# Nanobody variants against a putative pre-16S rRNA nuclease

The target was a bacterial protein annotated as a putative pre-16S rRNA nuclease. The site lay where a helix, a loop and neighbouring strands met.

Target sequence: MNILGVDYGKNKIGLAWLQTSLDIILPFGLVIEKTREEQLRKLAKIIKEENIDKIVFGWPITLEDMTENKNTERIKKFAEDLYKLTNKEFEFVDERLTTAEARNMEGDASLDEKSAMLILKTFLDVK

Starting nanobody (VHH) sequence: QGQLVESGGGLVQPGGSLRLSCADAGDISNLIAMAWYRQAPGKERELVARIFSDGVINYADFVKGRFTISRDNAKSTLYLQMNSLKPEDTAMYYCAREDMWPYGRALRYWGQGTRVTVSA

The predicted pose of the binder on its target:
């Protein structure tokens, strides 16, 4: 299976790629677009061209407040709209500490890509 | 934790029609979509049609206009109208419900299925 990890952000979307038969997680680039519609269109194109089977998003719940907030509603709607465009299943994983952990990762990948890689690692660990 | 109950399956001749129903007593506040899947013997379960809570519909390519998915919110019932049935449509048909649950985890629930047999 080819799985796309998505670190959804207002300005930048970080991507990572997982091949489940090989247990390999790689950085996969950024989506930098001004509008939500352009972000969706670019992601849908990547998902089709790269034969992605499933998408995994981070769930941005704060440590002090385990409830939904404005940021969680925004990513929830984005994931639903991407599902409508691609018909590819999606799942969320907890990303509360991912940004801090990404800053400590080695390698030349961008912070947003490293965050997406950690999202995929979290997905594998809870499986 | 709603339970999905399918009905309307049966034996039908090629070219015939069936209407499948799926009763769903679940709370719709978290509903993303409902769908019909099918599984023929020895094959993987495959999507037939999906209807989203906002009314957007996706059909599998093999449907080719022969099937129509719909949902009656007042009756909490999902339908699949199947026309121009072919022997290759023979399968167990499953209702599926997809919710956003909890911490934004998407969950899929399955019914027990209803059997459709298309043969002379």
């Amino acid at each position: 299976m080819n799985i796309l990890g998505v670190d959804y952000g207002k300005n930048k979307i970080g991507l990572a790629w997982l091949q489940t038969s090989l247990d390999i997680i790689l950085p996969f680039g950024l989506v930098i677009e001004k509008t939500r519609e352009e972000q969706l269109r670019k992601l849908a194109k990547i998902i089709k061209e790269e034969n992605i089977d499933k998408i995994v998003f981070g769930w941005p719940i704060t440590l002090e407040d385990m409830t939904e907030n404005k940021n969680t509603e925004r990513i929830k709607k984005f994931a639903e709209d991407l599902y409508k465009l691609t018909n590819k299943e999606f799942e969320f994983v907890d990303e509360r500490l991912t940004t801090a952990e990404a800053r400590n990762m080695e390698g030349d990948a961008s912070l947003d890509e490293k965050s997406a890689m950690l999202i995929l690692k979290t997905f594998l660990d809870v499986k | 934790q709603g339970q999905l109950v399918e009905s309307g399956g049966g034996l039908v001749q090629p070219g015939g029609s069936l209407r499948l129903s799926c009763a769903d007593a679940g709370d719709i506040s978290n509903l993303i979509a409902m769908a019909w899947y099918r599984q023929a013997p020895g094959k993987e379960r495959e999507l037939v049609a999906r209807i989203f809570s906002d009314g957007v519909i996706n059909y599998a390519d093999f449907v080719k206009g022969r099937f129509t998915i719909s949902r009656d919110n007042a009756k909490s019932t999902l339908y699949l109208q199947m026309n121009s049935l072919k022997p290759e449509d023979t399968a167990m048909y499953y209702c599926a419900r997809e919710d956003m649950w909890p911490y934004g985890r998407a969950l899929r629930y399955w019914g027990q299925g209803t059997r459709v047999t298309v043969s002379a």

Numbering runs sequentially along each chain and follows no antibody scheme. The site included Tyr83 and Lys84 on the target's helix, Asn87 and Glu89 in its loop, and Trp59, Phe90, Glu91 and Phe92 on its strands. All structures and binding effects described here came from computational prediction, not laboratory measurement. Each round made one or two swaps in the running best, initially the starting nanobody.

Round 1. Arg50Ser replaced a CDR2 arginine that hydrogen-bonded to target Tyr83 and Asn87 and lay against the tyrosine. Against the target, the variant was predicted to perform worse than the running best and was dropped. It could not be placed reliably, but serine was probably too short to reach either partner.

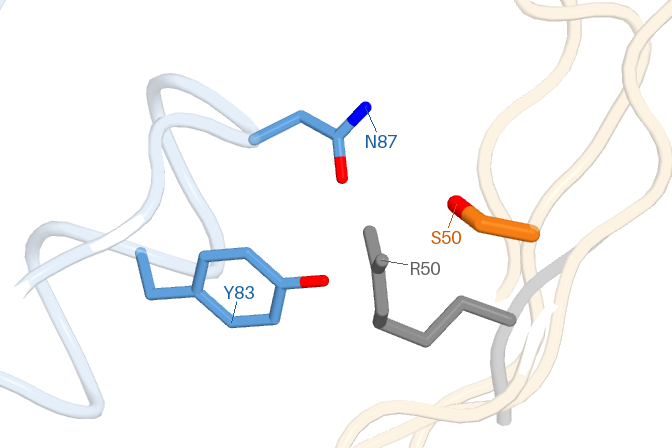
Arg50Ser is shown with the old side chain in gray, the new one in orange, and target Tyr83 and Asn87 in blue. Dashes in these pictures mark polar contacts in a single prediction; a bond that most other predictions lack is treated as absent in the text.

Round 2. Phe52Trp enlarged a CDR2 ring that rested on target Tyr83 and Lys84. With this swap, the binder likely ranked below the running best, so Phe52 stayed. No dependable bound arrangement emerged, perhaps because the larger indole fitted poorly against the helix.

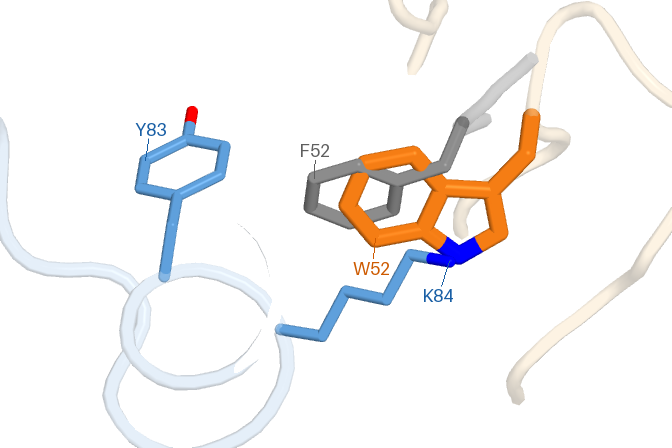
Phe52Trp is shown beside target Tyr83 and Lys84.

Round 3. Tyr103Ser removed a CDR3 ring that contacted target Ile61. By the model's reckoning, the variant was about as good a binder as the running best, which remained unchanged. The serine only grazed target Trp59, suggesting that the tyrosine's contact had contributed little.

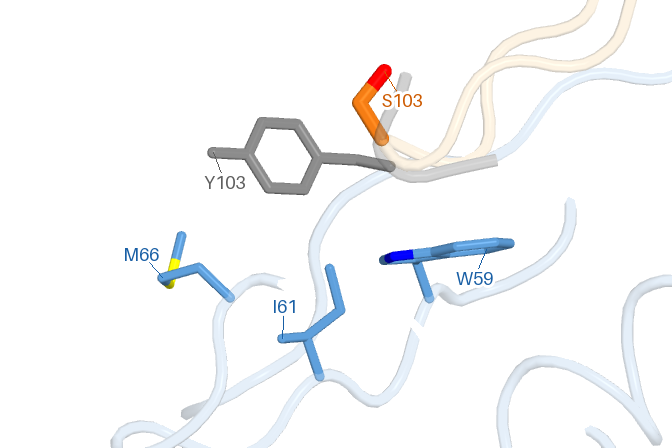
Tyr103Ser is shown with target Trp59, Ile61 and Met66.

Round 4. Gly104Ala/Ala106Phe enlarged two CDR3 residues: Gly104 had brushed target Trp59 and Phe92, and Ala106 had just reached target Phe90. From what the model said, the pair likely enhanced binding, and it became the running best. Ala104 settled against Trp59 and Phe92, while Phe106 covered target Tyr83, Glu89 and Phe90. Burying more of this largely aromatic surface plausibly helped, though this round alone could not assign the credit.

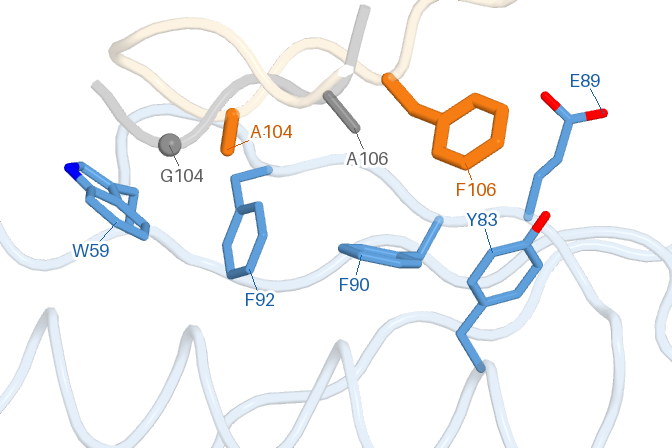
Gly104Ala/Ala106Phe is shown with target Trp59, Tyr83, Glu89, Phe90 and Phe92.

Round 5. Glu98Ile/Phe106Lys replaced a CDR3 glutamate that touched and hydrogen-bonded to target Tyr83, along with the ring covering target Tyr83, Glu89 and Phe90. The variant's predicted affinity sank far below that of the running best, and neither swap was kept. Its position on the target was uncertain. Losing a hydrogen bond, putting a charge on an aromatic patch, or both could have been responsible.

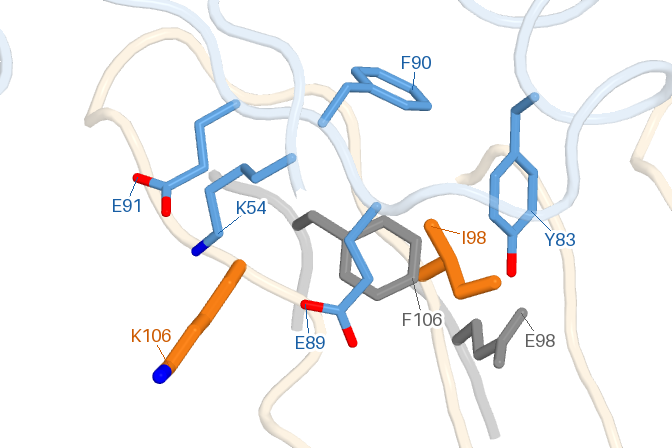
Glu98Ile/Phe106Lys is shown with target Lys54, Tyr83, Glu89, Phe90 and Glu91.

Round 6. Phe52Leu/Phe106Met exchanged two binder rings, the first on target Tyr83 and Lys84 and the second on target Tyr83, Glu89 and Phe90. The pair was computed to make the nanobody bind far worse and was discarded. No trustworthy complex resulted. Both replacements were hydrophobic, so shape probably mattered at one or both positions.

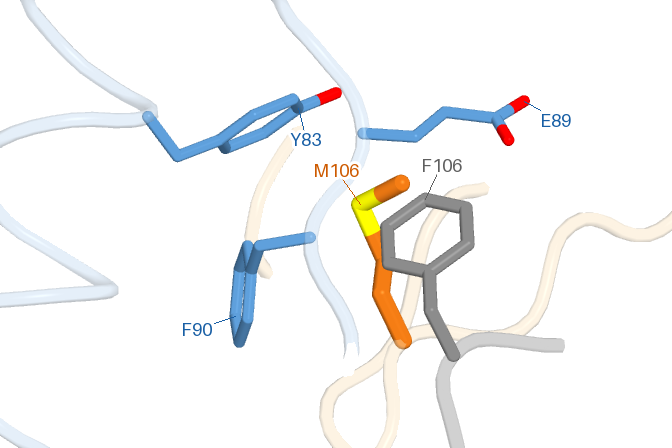
Phe106Met is shown with target Tyr83, Glu89 and Phe90.

Round 7. Tyr103Ser/Ala104Gly trimmed Tyr103, by then resting on target Met66, and removed the methyl group from Ala104, which lay against target Trp59 and Phe92. The variant performed better in the prediction than the running best and replaced it. Ser103 skimmed Phe92, and the backbone of Gly104 hydrogen-bonded to that residue's backbone. Glycine may have let the loop approach the strand more closely, although the swaps were not separated in this background. The new design differed from the round 3 variant only by Phe106, which supported a benefit from that ring.

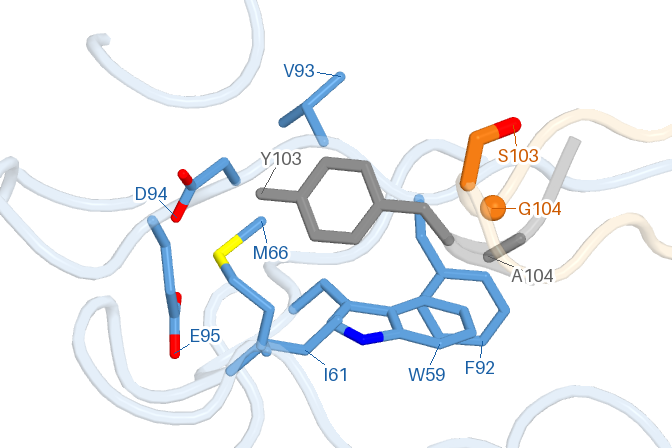
Tyr103Ser/Ala104Gly is shown with target Trp59, Ile61, Met66, Phe92, Val93, Asp94 and Glu95.

Round 8. Phe52Met/Gly104Arg changed the ring on target Tyr83 and Lys84 and the glycine bonded to target Phe92. With these swaps, the binder was expected to rank alongside the running best, and neither was carried forward. Met52 kept both helix contacts. Arg104 retained the backbone bond, leaned on target Trp59 and Phe92, and formed a salt bridge with target Asp94. Binder Ile32 gained contact with target Phe90, and binder Trp101 with target Trp59 and Lys76, while binder Arg108 lost a hydrogen bond to Tyr83. Gains and losses may have cancelled.

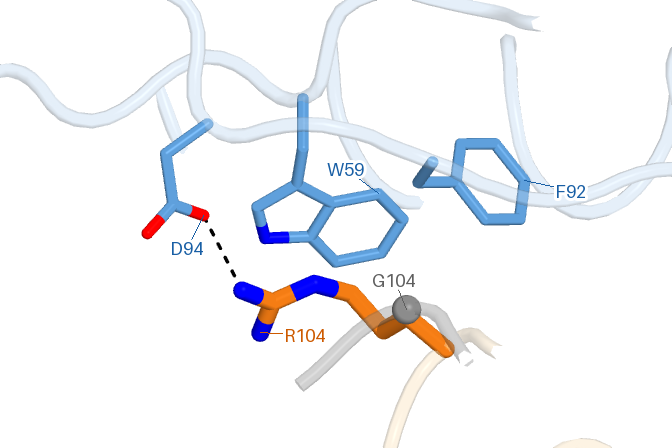
Gly104Arg is shown with target Trp59, Phe92 and Asp94.

Round 9. Phe106Thr put a small, branched residue in place of the ring spanning target Tyr83, Glu89 and Phe90. The model judged the variant a weaker binder than the running best, so Phe106 stayed. Threonine reached only Phe90, and a new contact between binder Met100 and target Lys76 apparently did not make up for the lost coverage.

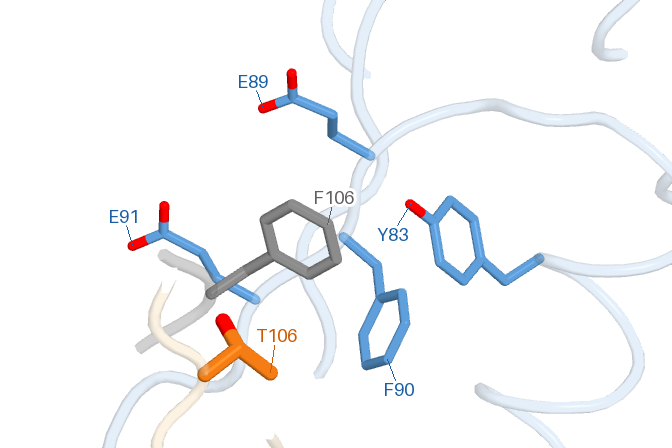
Phe106Thr is shown with target Tyr83, Glu89, Phe90 and Glu91.

Round 10. Trp101Ser replaced a CDR3 tryptophan that had no consistent contact with the target. According to the model, the swap likely enhanced binding, and the variant became the running best. Serine made no lasting contact either, but Ile32 in the binder's CDR1 now lay against target Tyr83 and Phe90. The effect seemed indirect, with the loss of bulk perhaps letting the loops seat differently.

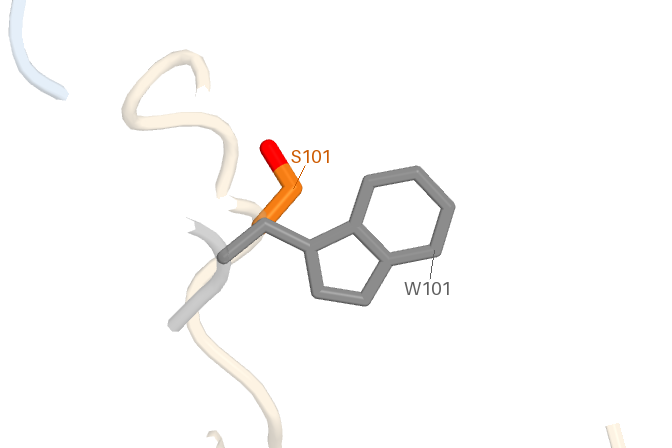
Trp101Ser is shown with no target residue close enough to be drawn.

Round 11. Phe52Glu substituted an acid for the ring on target Tyr83 and Lys84. The variant's modelled affinity fell far below that of the running best, and it was set aside. No clear binding geometry emerged. Although Lys84 offered an opposite charge, this position probably depended on nonpolar contact with the tyrosine ring and the lysine's carbon chain.

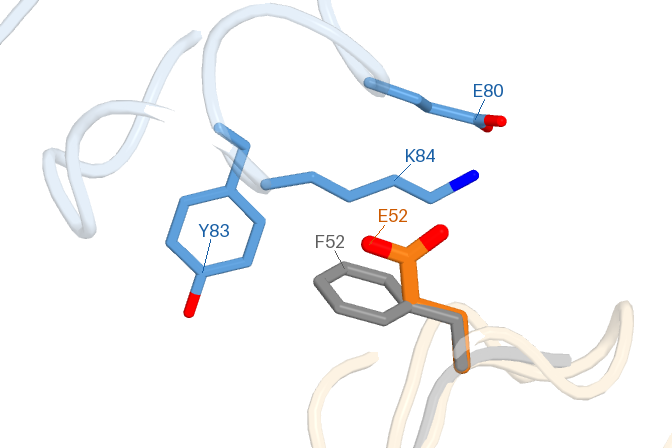
Phe52Glu is shown laid onto the earlier design's pose, with target Glu80, Tyr83 and Lys84.

Round 12. Arg105Ser/Arg108Leu removed two CDR3 arginines, the first only brushing target Glu91 and the second forming a salt bridge with target Glu89. The swaps were predicted to make the nanobody bind worse, and both arginines stayed. Ser105 still brushed Glu91, whereas Leu108 found no regular partner. The lost salt bridge was a plausible cause, though either swap also reduced positive charge near these acidic residues.

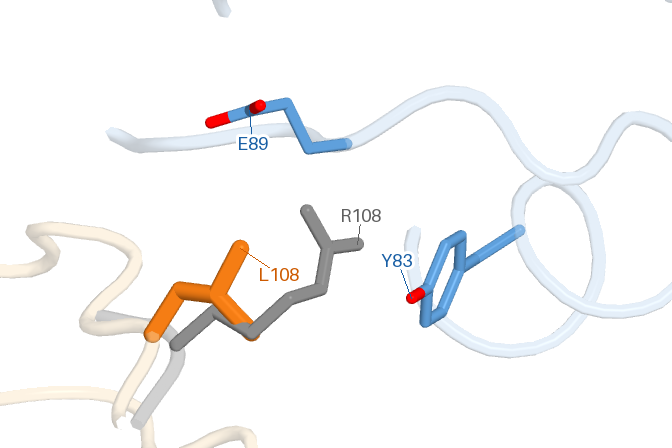
Arg108Leu is shown with target Tyr83 and Glu89.

Round 13. Phe106Lys placed a flexible, charged chain where the ring had covered target Tyr83, Glu89 and Phe90. Against the target, the variant was computed to perform far worse than the running best and was dropped. Lysine still touched Tyr83 and Phe90 and made a salt bridge with Glu89, while binder Met100 reached target Lys76. However, binder Ile32 lost Phe90, and binder Gly104 lost its backbone bond to target Phe92. The new charge pair apparently could not replace the ring and the surrounding fit.

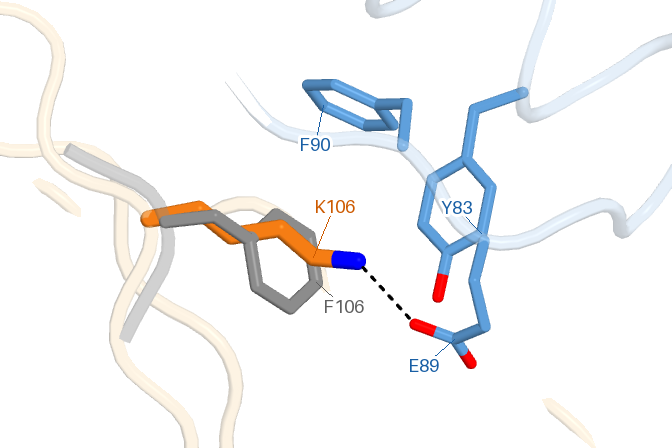
Phe106Lys is shown with the old binder laid onto the new pose, beside target Tyr83, Glu89 and Phe90.

Round 14. Phe52Glu/Arg105Asn changed the ring on target Tyr83 and Lys84 and the arginine that just reached target Glu91. With both swaps, the binder was predicted to rank far below the running best, which stood. The variant had no reliable placement. Phe52Glu alone had caused a large drop from the same design, so it probably sufficed here, leaving the effect of Arg105Asn unknown.

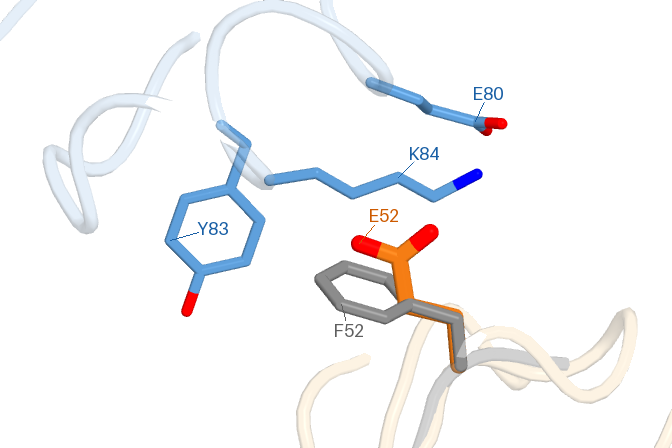
Phe52Glu is shown beside target Glu80, Tyr83 and Lys84, with the variant laid onto the earlier design's pose.

Round 15. Arg50Leu/Val56Leu altered two CDR2 residues: Arg50 lay on target Tyr83 and hydrogen-bonded to it and to target Asn87, while Val56 touched target Lys84. By the model's estimate, the variant was a far weaker binder than the running best, and it was not kept. Its contacts could not be established. Leucine's side chain could not supply the arginine's hydrogen bonds, a likely cost in view of round 1, though crowding at position 56 may have contributed.

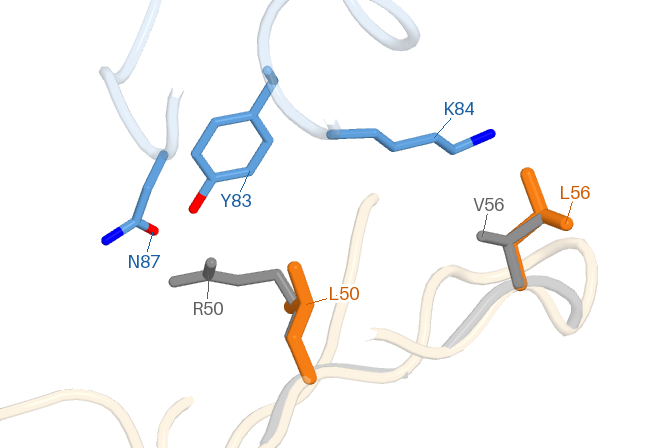
Arg50Leu/Val56Leu is shown laid onto the earlier design's pose, with target Tyr83, Lys84 and Asn87.

The best design overall came from round 10 and carried Trp101Ser/Tyr103Ser/Ala106Phe, with position 104 back at glycine. It was predicted to bind far better than the start, and its interface was modelled with moderate confidence.

Final sequence: QGQLVESGGGLVQPGGSLRLSCADAGDISNLIAMAWYRQAPGKERELVARIFSDGVINYADFVKGRFTISRDNAKSTLYLQMNSLKPEDTAMYYCAREDMSPSGRFLRYWGQGTRVTVSA

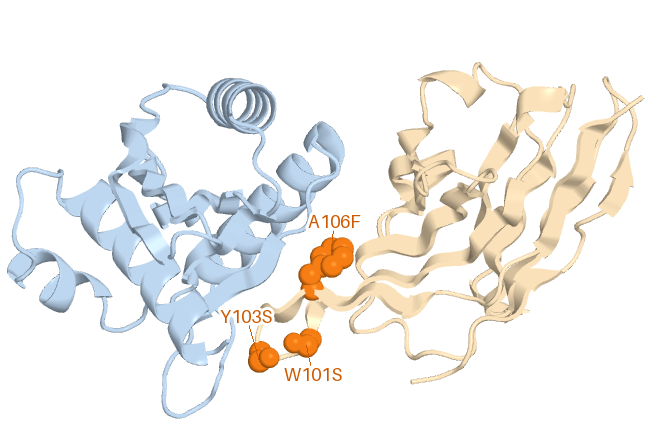
The final complex is shown with the target in pale blue, the binder in pale orange, and side chains that differ from the start as orange spheres.

The predictions favored a binder that surrounded target Tyr83 with both polar and nonpolar partners. Binder Arg50 and Glu98 supplied the hydrogen bonds, although Glu98 was never changed alone. At binder position 106, phenylalanine suited the patch of target Tyr83, Glu89 and Phe90. Binder position 52 favored phenylalanine against the helix, with methionine tolerated in the company of Arg104. Around this core, binder Gly104 bonded to the backbone of target Phe92 and binder Arg108 paired with Glu89. Binder Asp54 paired with target Lys84 and binder Met100 covered target Phe90 and Phe92, but neither was varied. Serine served better than tryptophan at binder position 101 and was sufficient at 103. The predictions argued against glutamate or tryptophan at 52, a small residue or lysine at 106, giving up Arg50, and removing Arg105 and Arg108 together.